# Antibody design against the RRM domain of mitochondrial escape protein 2

The target is the RRM domain of mitochondrial escape protein 2 from Chaetomium globosum.

Target sequence: SRLKIEFVPAKNSEPPTELSQESLYSLFRRYGKISDITSQAPDSKVLPKFAYVDFVLVRDAILARNCIHGFVLQEEGSKSLTRLRLSYEQR

Starting antibody Fv, numbered sequentially along each chain: VH: QVQLVQSGAEVKKPGASVKVSCKAFGYTSTDYAFHWVRQAPGQGLEWVGWIKLEYGITNYAQKFQGRVTMTRDTSISTAYMELSRLRSDDTAVYYCARLEPSRVEDVIWGQGTMVTVSS VL: DIQMTQSPSSVSASVGDRVTIACRASESTLGVKNWYQQRPGKAPQLLIYAISNLQSGVPSRFSGSGSGTDFTLTINSLQPEDFATYYCQQLYLWLMTFGGGTKLEIK

Folding the sequences together gives this model.
Amino acid sequence: SRLKIEFVPAKNSEPPTELSQESLYSLFRRYGKISDITSQAPDSKVLPKFAYVDFVLVRDAILARNCIHGFVLQEEGSKSLTRLRLSYEQR
Amino acid sequence: QVQLVQSGAEVKKPGASVKVSCKAFGYTSTDYAFHWVRQAPGQGLEWVGWIKLEYGITNYAQKFQGRVTMTRDTSISTAYMELSRLRSDDTAVYYCARLEPSRVEDVIWGQGTMVTVSS
Amino acid sequence: DIQMTQSPSSVSASVGDRVTIACRASESTLGVKNWYQQRPGKAPQLLIYAISNLQSGVPSRFSGSGSGTDFTLTINSLQPEDFATYYCQQLYLWLMTFGGGTKLEIK
């Protein structure tokens, strides 16, 4: 019931914007009960940047991925675009 | 080049249903969604809903919940919108639009389908 | 629900004028903000995406700007072919929201 959310560029020219845990909760809570949200350490060098969202129910994680995967977001007043890439993570 | 071709104009009586088709031609990604947008004569653009082609997942504008059904047939690259219990204020041009999820500038519109609801 | 409020609802201007159209979102979101042009009898066409990026083939007299909830479309040196209705639009996840439109009439 764990989703991995990767923050990938929507265009080649700019680094993507990570979403905060508060933003992830607001975005994903509509699909079911969330048991945890885990962010990458601030100084991690792993790319693309990512976070985990854990649902209580597997079916809610499946719906969330099917609905959210591939969407592009834009920070207020920014030219920076971020595409969300969702995959399932065991454990 | 990708092109969206919609079914022809429809004239319906109040209480009937209409089903509009939108067929994609040309090279396309399999990970995209079809939006439906309508425009009553002399009025602005109004979003009806969308369908994600791969799994048929839908979301409808609240105004249309319970009256609209969006489906697709991936074998012929076609999306459908069916609107039931028609009334005169459903008279509009209905557009489909394909959105490439990874490139926001890659949007293609169909030519529109006029649906006229009159007694 | 996110609403997009567009002003003015119509404007009449002469060739060569500068026209500015405003759009305000009812709340701040991470949605992508775009501008569409619709000529009479035609499907809408994407003009500007992500606030300020011109779509391919759009003349440089068009520009977009904005931040927060306030966005503008500016047409410098209006041309006869710019007669159209302009819509601001937000794409937030699966939600597509349009402003009410601004009809631009050329004197």

All structures and binding changes here are computational predictions, not lab measurements.

## CDR-L3, CDR-L1 and heavy-chain position 52

Round 1 makes the light-chain swaps V32A, S52N and L93R; predicted affinity falls far below that of the starting design, which remains the parent sequence. In the parent, light-chain L93 rests against target L27, I68 and F71, light-chain V32 meets target V72, and light-chain S52 grazes target K79. The variant has no reliable pose, so its contacts are unknown. Putting a charge into a hydrophobic patch while trimming another nonpolar contact is a plausible cause.

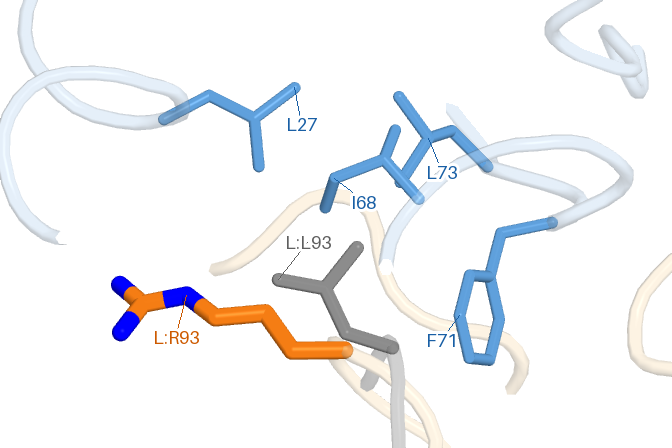
Light-chain L93R overlaid on the parent pose, with the old side chain gray, the new one orange, and target L27, I68, F71 and L73 blue. Throughout, dashed lines are the polar contacts of just the one model drawn; a bond that most other predictions lack is treated as absent in the text.

In round 2, heavy-chain K52L with light-chain L93M and W94T is predicted to make the antibody bind worse. Heavy-chain K52 donates hydrogen bonds to the backbone of target N66 and H69, which a leucine side chain cannot do. Light-chain M93 keeps the leucine's contacts and adds target L73, while light-chain T94 holds target F71 but no longer reaches R30. The lost hydrogen bonds and aromatic surface look more costly than the methionine.

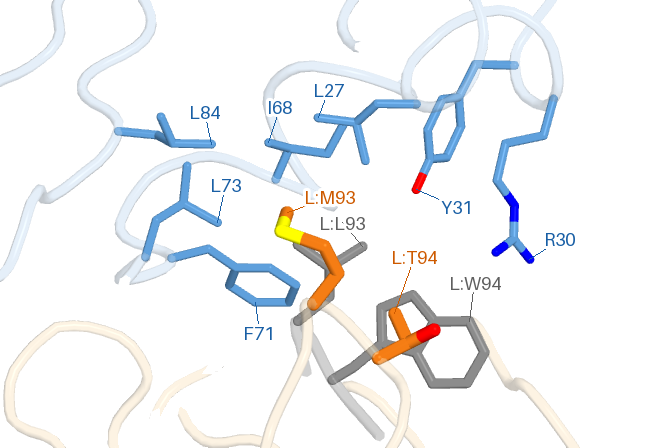
Light-chain L93M and W94T beside target L27, R30, I68, F71 and L73.

After light-chain L30I and A50V in round 3, modelled affinity is lower. The parent's light-chain L30 nestles among target L19, L73 and E75 and pairs its backbone with that of Q74, while light-chain A50 lies against target L81. Both replacements branch close to the backbone and might crowd these sites, but the variant cannot be placed confidently enough to tell.

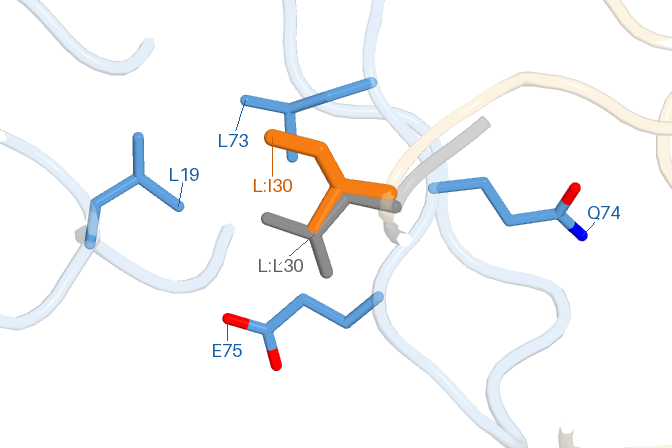
Light-chain L30I with target L19, L73, Q74 and E75.

Round 4 tests heavy-chain K52R and light-chain I51L against the target: a predicted gain in affinity. The arginine keeps the hydrogen bonds to the backbone of target N66 and H69 and adds one to C67, as its broad guanidinium group can serve several carbonyls at once. Light-chain L51 sits more closely against target Q74 than the isoleucine does, and heavy-chain Y55 gains a hydrogen bond to target R65. Either swap could be responsible, and both enter the parent sequence.

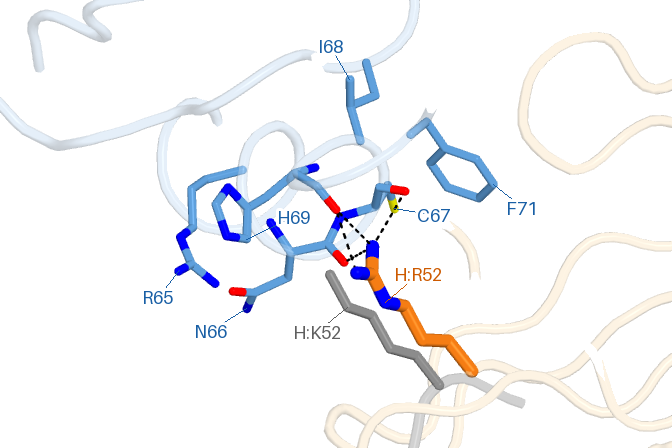
Heavy-chain K52R with target R65, N66, C67, H69 and F71.

With heavy-chain P101E and light-chain S28Q and L30I in round 5, the complex is predicted to weaken. Heavy-chain P101 leans on target F71, whereas the glutamate only brushes target R83 and forms no salt bridge. Light-chain Q28 preserves the hydrogen bond to target E76, and light-chain I30 keeps most of the leucine's contacts but loses target E75. Heavy-chain W50 also leaves target F71, so a looser heavy-chain grip may contribute.

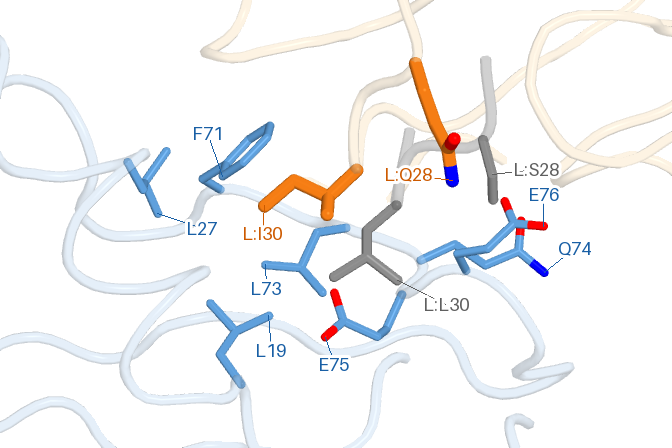
Light-chain L30I and S28Q near target L19, L73, Q74, E75 and E76.

Round 6 combines heavy-chain R52T with light-chain G31N and N53E: a large predicted setback. No trustworthy pose emerges. In the parent, light-chain G31 only skims target Q74 and light-chain N53 has no stable partner. The simplest inference is that threonine is too short to replace the arginine's bonds to target N66, C67 and H69, although losing a glycine could also strain CDR-L1.

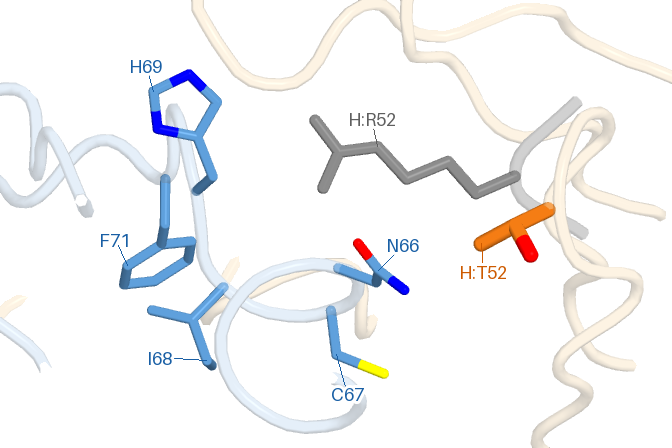
Heavy-chain R52T beside target N66, C67, H69 and F71.

Round 7 introduces heavy-chain N59D and light-chain S28D and L93R; computed affinity decreases relative to the parent sequence. Heavy-chain D59 gains a salt bridge with target R30, but the other swaps each bring like charges together. Light-chain D28 sits against target E76 without the serine's hydrogen bond, and light-chain R93 gives up target F71 and lies beside R30. The two repulsions probably outweigh the new attraction.

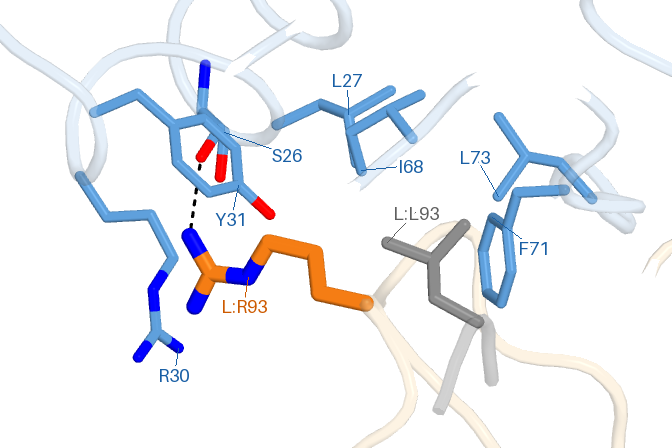
Light-chain L93R with target L27, R30, Y31 and F71.

## CDR-H2, CDR-H1 and light-chain position 50

In round 8, heavy-chain Y55T with light-chain A50T is expected to make binding far worse. Light-chain T50 behaves like the alanine, touching target L81 and bonding through its backbone to Q74. Heavy-chain T55 loses the tyrosine's hydrogen bond to target R65 and hardly reaches N66. Heavy-chain R52 and I57 also let go of target C67, and light-chain S28 loses its bond to target E76. With losses on both chains, neither swap can be singled out.

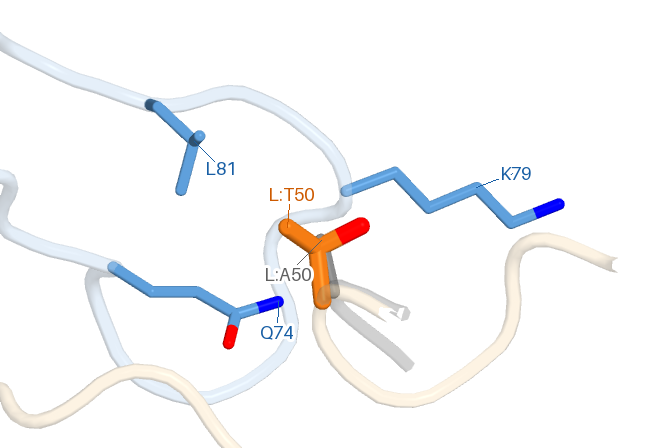
Light-chain A50T with target Q74, K79 and L81.

After heavy-chain R52L and Y55I in round 9, predicted affinity is much lower. The isoleucine still lies against target N66, though without a bond to R65. The leucine forfeits the hydrogen bonds to the backbone of target N66, C67 and H69. As in round 2, a nonpolar side chain facing these carbonyls is the likelier problem.

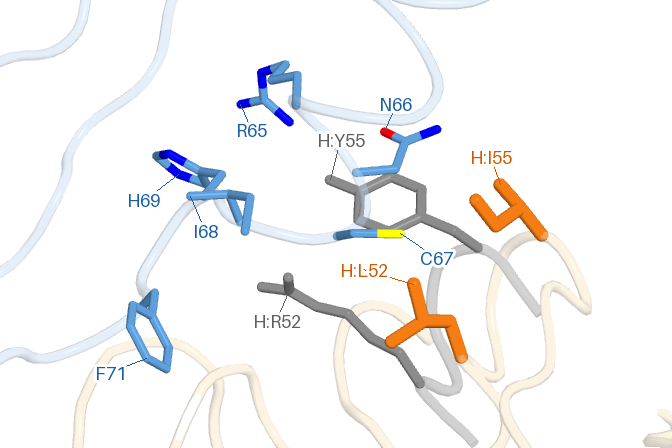
Heavy-chain R52L and Y55I near target R65, N66, C67 and H69.

Round 10 tests heavy-chain S29F alone: a gain in computed affinity. Neither serine nor phenylalanine at this CDR-H1 position makes a lasting contact with the target, and the only contact change is that heavy-chain V104 eases off target V72. The contacts do not explain the gain, though the ring might help shape its own loop. The swap joins the parent sequence.

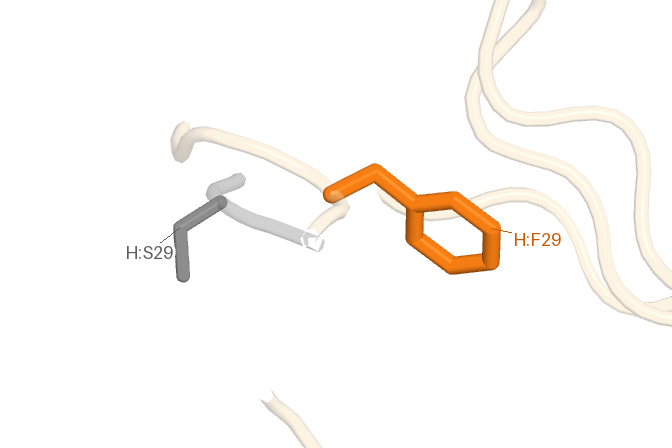
Heavy-chain S29F, with no target residue near enough to draw.

## The loops around target F71 and Q74

Owing to heavy-chain Y55A and light-chain V32W in round 11, the modelled complex weakens. Light-chain V32 touches target V72 and L81, while the larger tryptophan spreads over target F71, Q74 and L81 and bonds to the V72 backbone. However, the pose shifts, heavy-chain A55 loses both target R65 and N66, and other CDR-H2 contacts with target C67 and F71 disappear. The added light-chain contact may come at the expense of the heavy-chain fit.

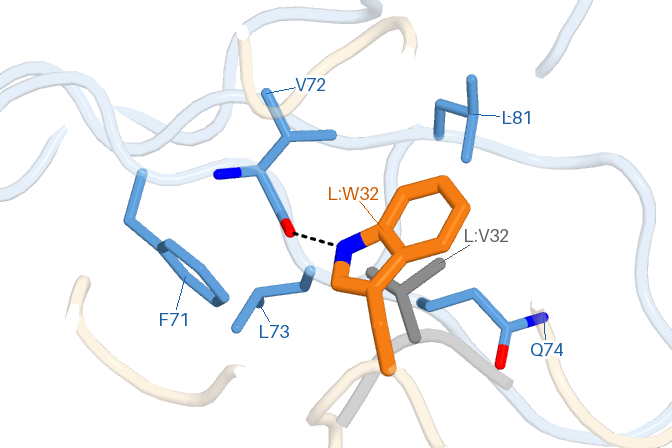
Light-chain V32W among target F71, V72, Q74 and L81.

Round 12 brings together heavy-chain R52Y and light-chain G31M and V32Y: a large setback in predicted binding. The variant has no dependable pose. Tyrosine is unlikely to reproduce the arginine's hydrogen-bond network, and both light-chain swaps add bulk where small residues face target V72, Q74 and L81. Any of these could matter.

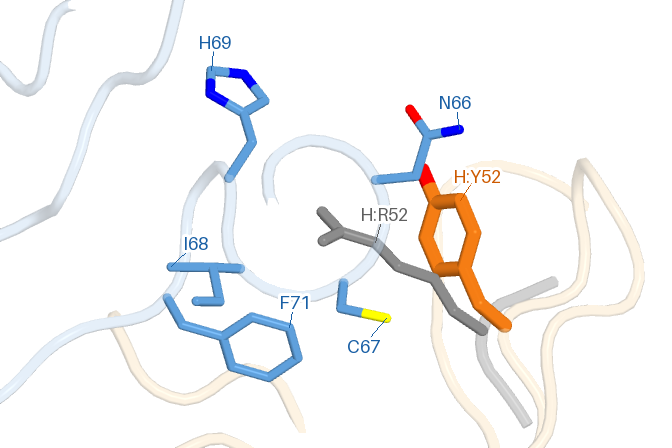
Heavy-chain R52Y overlaid on the parent pose, with target N66, C67, H69 and F71.

Round 13 makes the swaps heavy-chain W50Y and S102G and light-chain L30D; predicted affinity drops sharply from the parent's. Heavy-chain Y50 loses the tryptophan's contacts with target C67 and F71. Heavy-chain G102 loses the backbone pairing with target G70 and most of the contact with R83. Light-chain D30 keeps its backbone bond to target Q74 but leaves L19 and sets a charge against L73. Each swap removes something, so the damage may be cumulative.

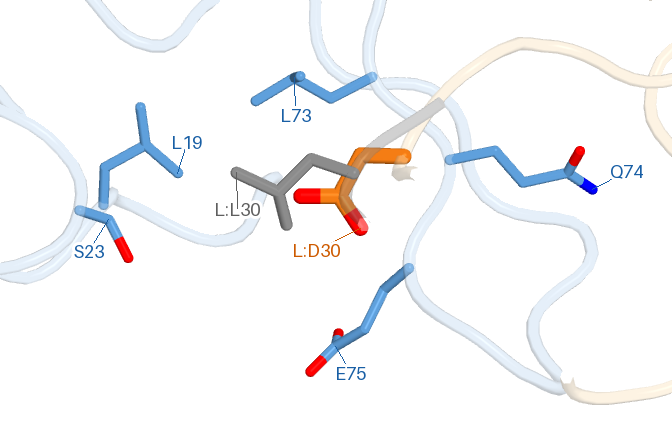
Light-chain L30D with target L19, L73, Q74 and E75.

In round 14, heavy-chain W50V and Y55Q make the antibody bind worse in the prediction. Neither new side chain holds the target steadily, whereas the tryptophan covers target C67 and F71 and the tyrosine engages target R65 and N66. CDR-H3 picks up contacts, including a salt bridge from heavy-chain E100 to target R83, but these apparently do not make up for the CDR-H2 losses.

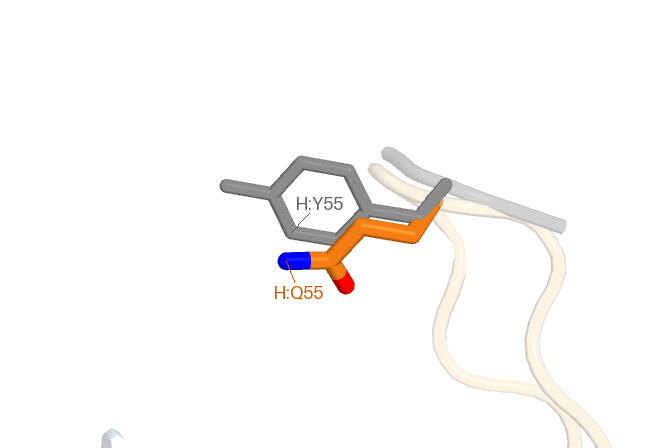
Heavy-chain Y55Q with the parent overlaid on the variant's pose and no target residue close enough to draw.

After light-chain L51I in round 15, computed affinity is lower. This reverses one swap from round 4 and shows that the leucine itself is favored in the current parent. It only skirts target Q74, G77 and S78, while the isoleucine presses on target Q74, yet light-chain K33 and A50 lose their backbone hydrogen bonds to that residue. Leucine may therefore help by letting the nearby backbone sit properly.

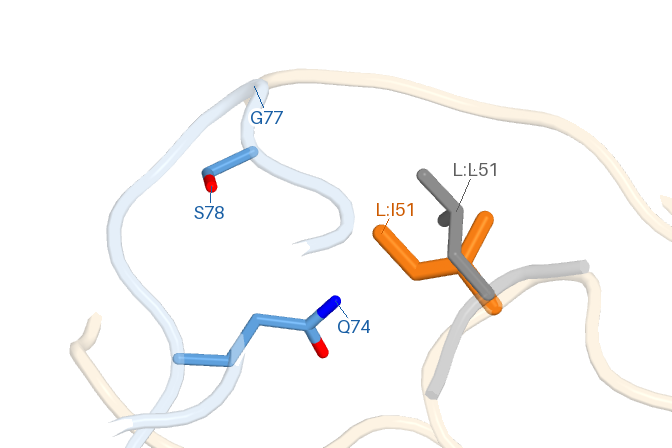
Light-chain L51I beside target Q74, G77 and S78.

## CDR-H2 and CDR-L3 along the target helices

Round 16 tests heavy-chain Y55P: essentially no change in predicted affinity, and the parent keeps its tyrosine. Proline retains the contact with target N66 but cannot bond to R65, so that hydrogen bond appears dispensable. Threonine, alanine and glutamine all lose most or all of the contact with target N66, which hints that this packing matters more, though each comes with another swap.

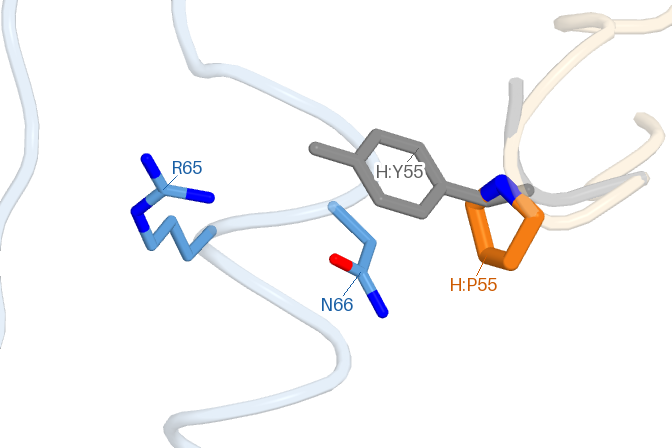
Heavy-chain Y55P with target R65 and N66.

With heavy-chain I57V and T58K and light-chain N53E in round 17, the complex is predicted to strengthen. Heavy-chain V57 covers target L63, N66 and C67 just as the isoleucine does, and heavy-chain position 58 has no stable partner before or after. Light-chain E53, like the asparagine, only grazes target K79, although their opposite charges might attract. Elsewhere, light-chain W94 gains contact with target F71 and light-chain L30 trades target L19 for T17. The contacts point to no single cause, and all three swaps are carried forward.

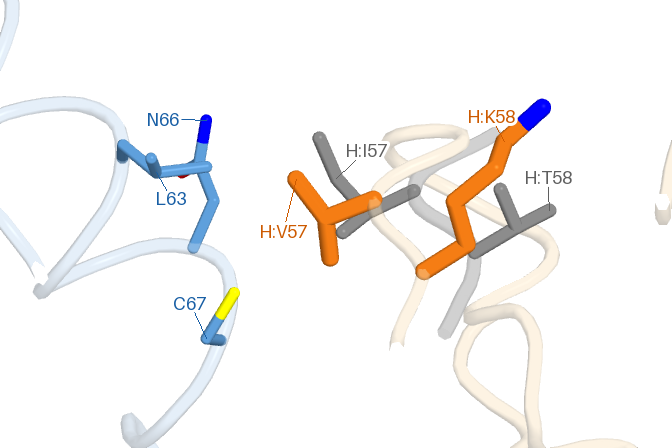
Heavy-chain I57V and T58K near target L63, N66 and C67.

Round 18 combines heavy-chain V104I with light-chain G31T and W94Y: a roughly neutral change in predicted binding, so the parent sequence stands. Heavy-chain I104 firms up a faint contact with target L81, and light-chain T31 skims target Q74 as the glycine does. Light-chain Y94 keeps the contact with target F71 and the hydrogen bond to target Y31, while trading packing on target R30 for Y31 and C67. Light-chain S28 loses its bond to target E76, and the gains and losses seem to cancel.

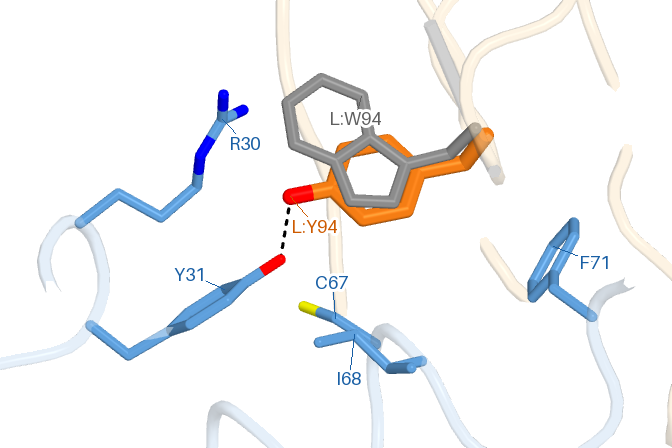
Light-chain W94Y with target R30, Y31, C67 and F71.

## The whole interface

The best design is that of round 17, predicted to bind far better than the start. It carries heavy-chain S29F, K52R, I57V and T58K and light-chain I51L and N53E.

Final sequence: VH: QVQLVQSGAEVKKPGASVKVSCKAFGYTFTDYAFHWVRQAPGQGLEWVGWIRLEYGVKNYAQKFQGRVTMTRDTSISTAYMELSRLRSDDTAVYYCARLEPSRVEDVIWGQGTMVTVSS VL: DIQMTQSPSSVSASVGDRVTIACRASESTLGVKNWYQQRPGKAPQLLIYALSELQSGVPSRFSGSGSGTDFTLTINSLQPEDFATYYCQQLYLWLMTFGGGTKLEIK

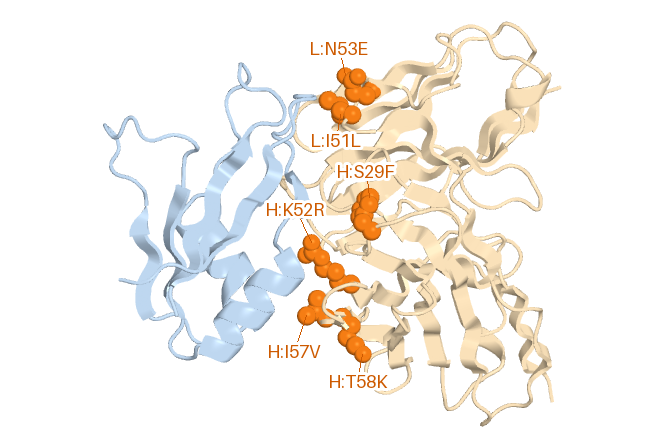
The final complex, with the target pale blue, the antibody pale orange and the side chains that differ from the start as orange spheres.

The predictions favor a hydrophobic center around target F71 and L73, covered by heavy-chain W50 and P101 and light-chain L30, Y92, L93 and W94. Leucine suits light-chain positions 30 and 93, and position 94 appears to suit an aromatic that can hydrogen-bond to target Y31. Compact light-chain V32 and A50 fit the neighboring surface at target V72 and L81.

Hydrogen bonds flank this center. On one side, the favored designs have a long donor, arginine, at heavy-chain position 52 for the backbone of target N66, C67 and H69. Tyrosine or proline at heavy-chain position 55 and a branched aliphatic residue at 57 rest on the adjacent helix. On the other side, the backbones of light-chain L30, K33 and A50 hold target Q74, with leucine preferred to isoleucine at light-chain position 51, and a neutral donor at light-chain position 28 meets target E76. Phenylalanine at heavy-chain position 29 helps without any steady contact.

The predictions argue against charges at light-chain positions 30 and 93, an acid facing target E76, bulky rings at light-chain position 32, smaller residues at heavy-chain position 50, and short, nonpolar or aromatic ones at heavy-chain position 52. These warnings are inferred from combined swaps. In those variants, a new salt bridge or extra packing does not rescue predicted affinity when established contacts are lost.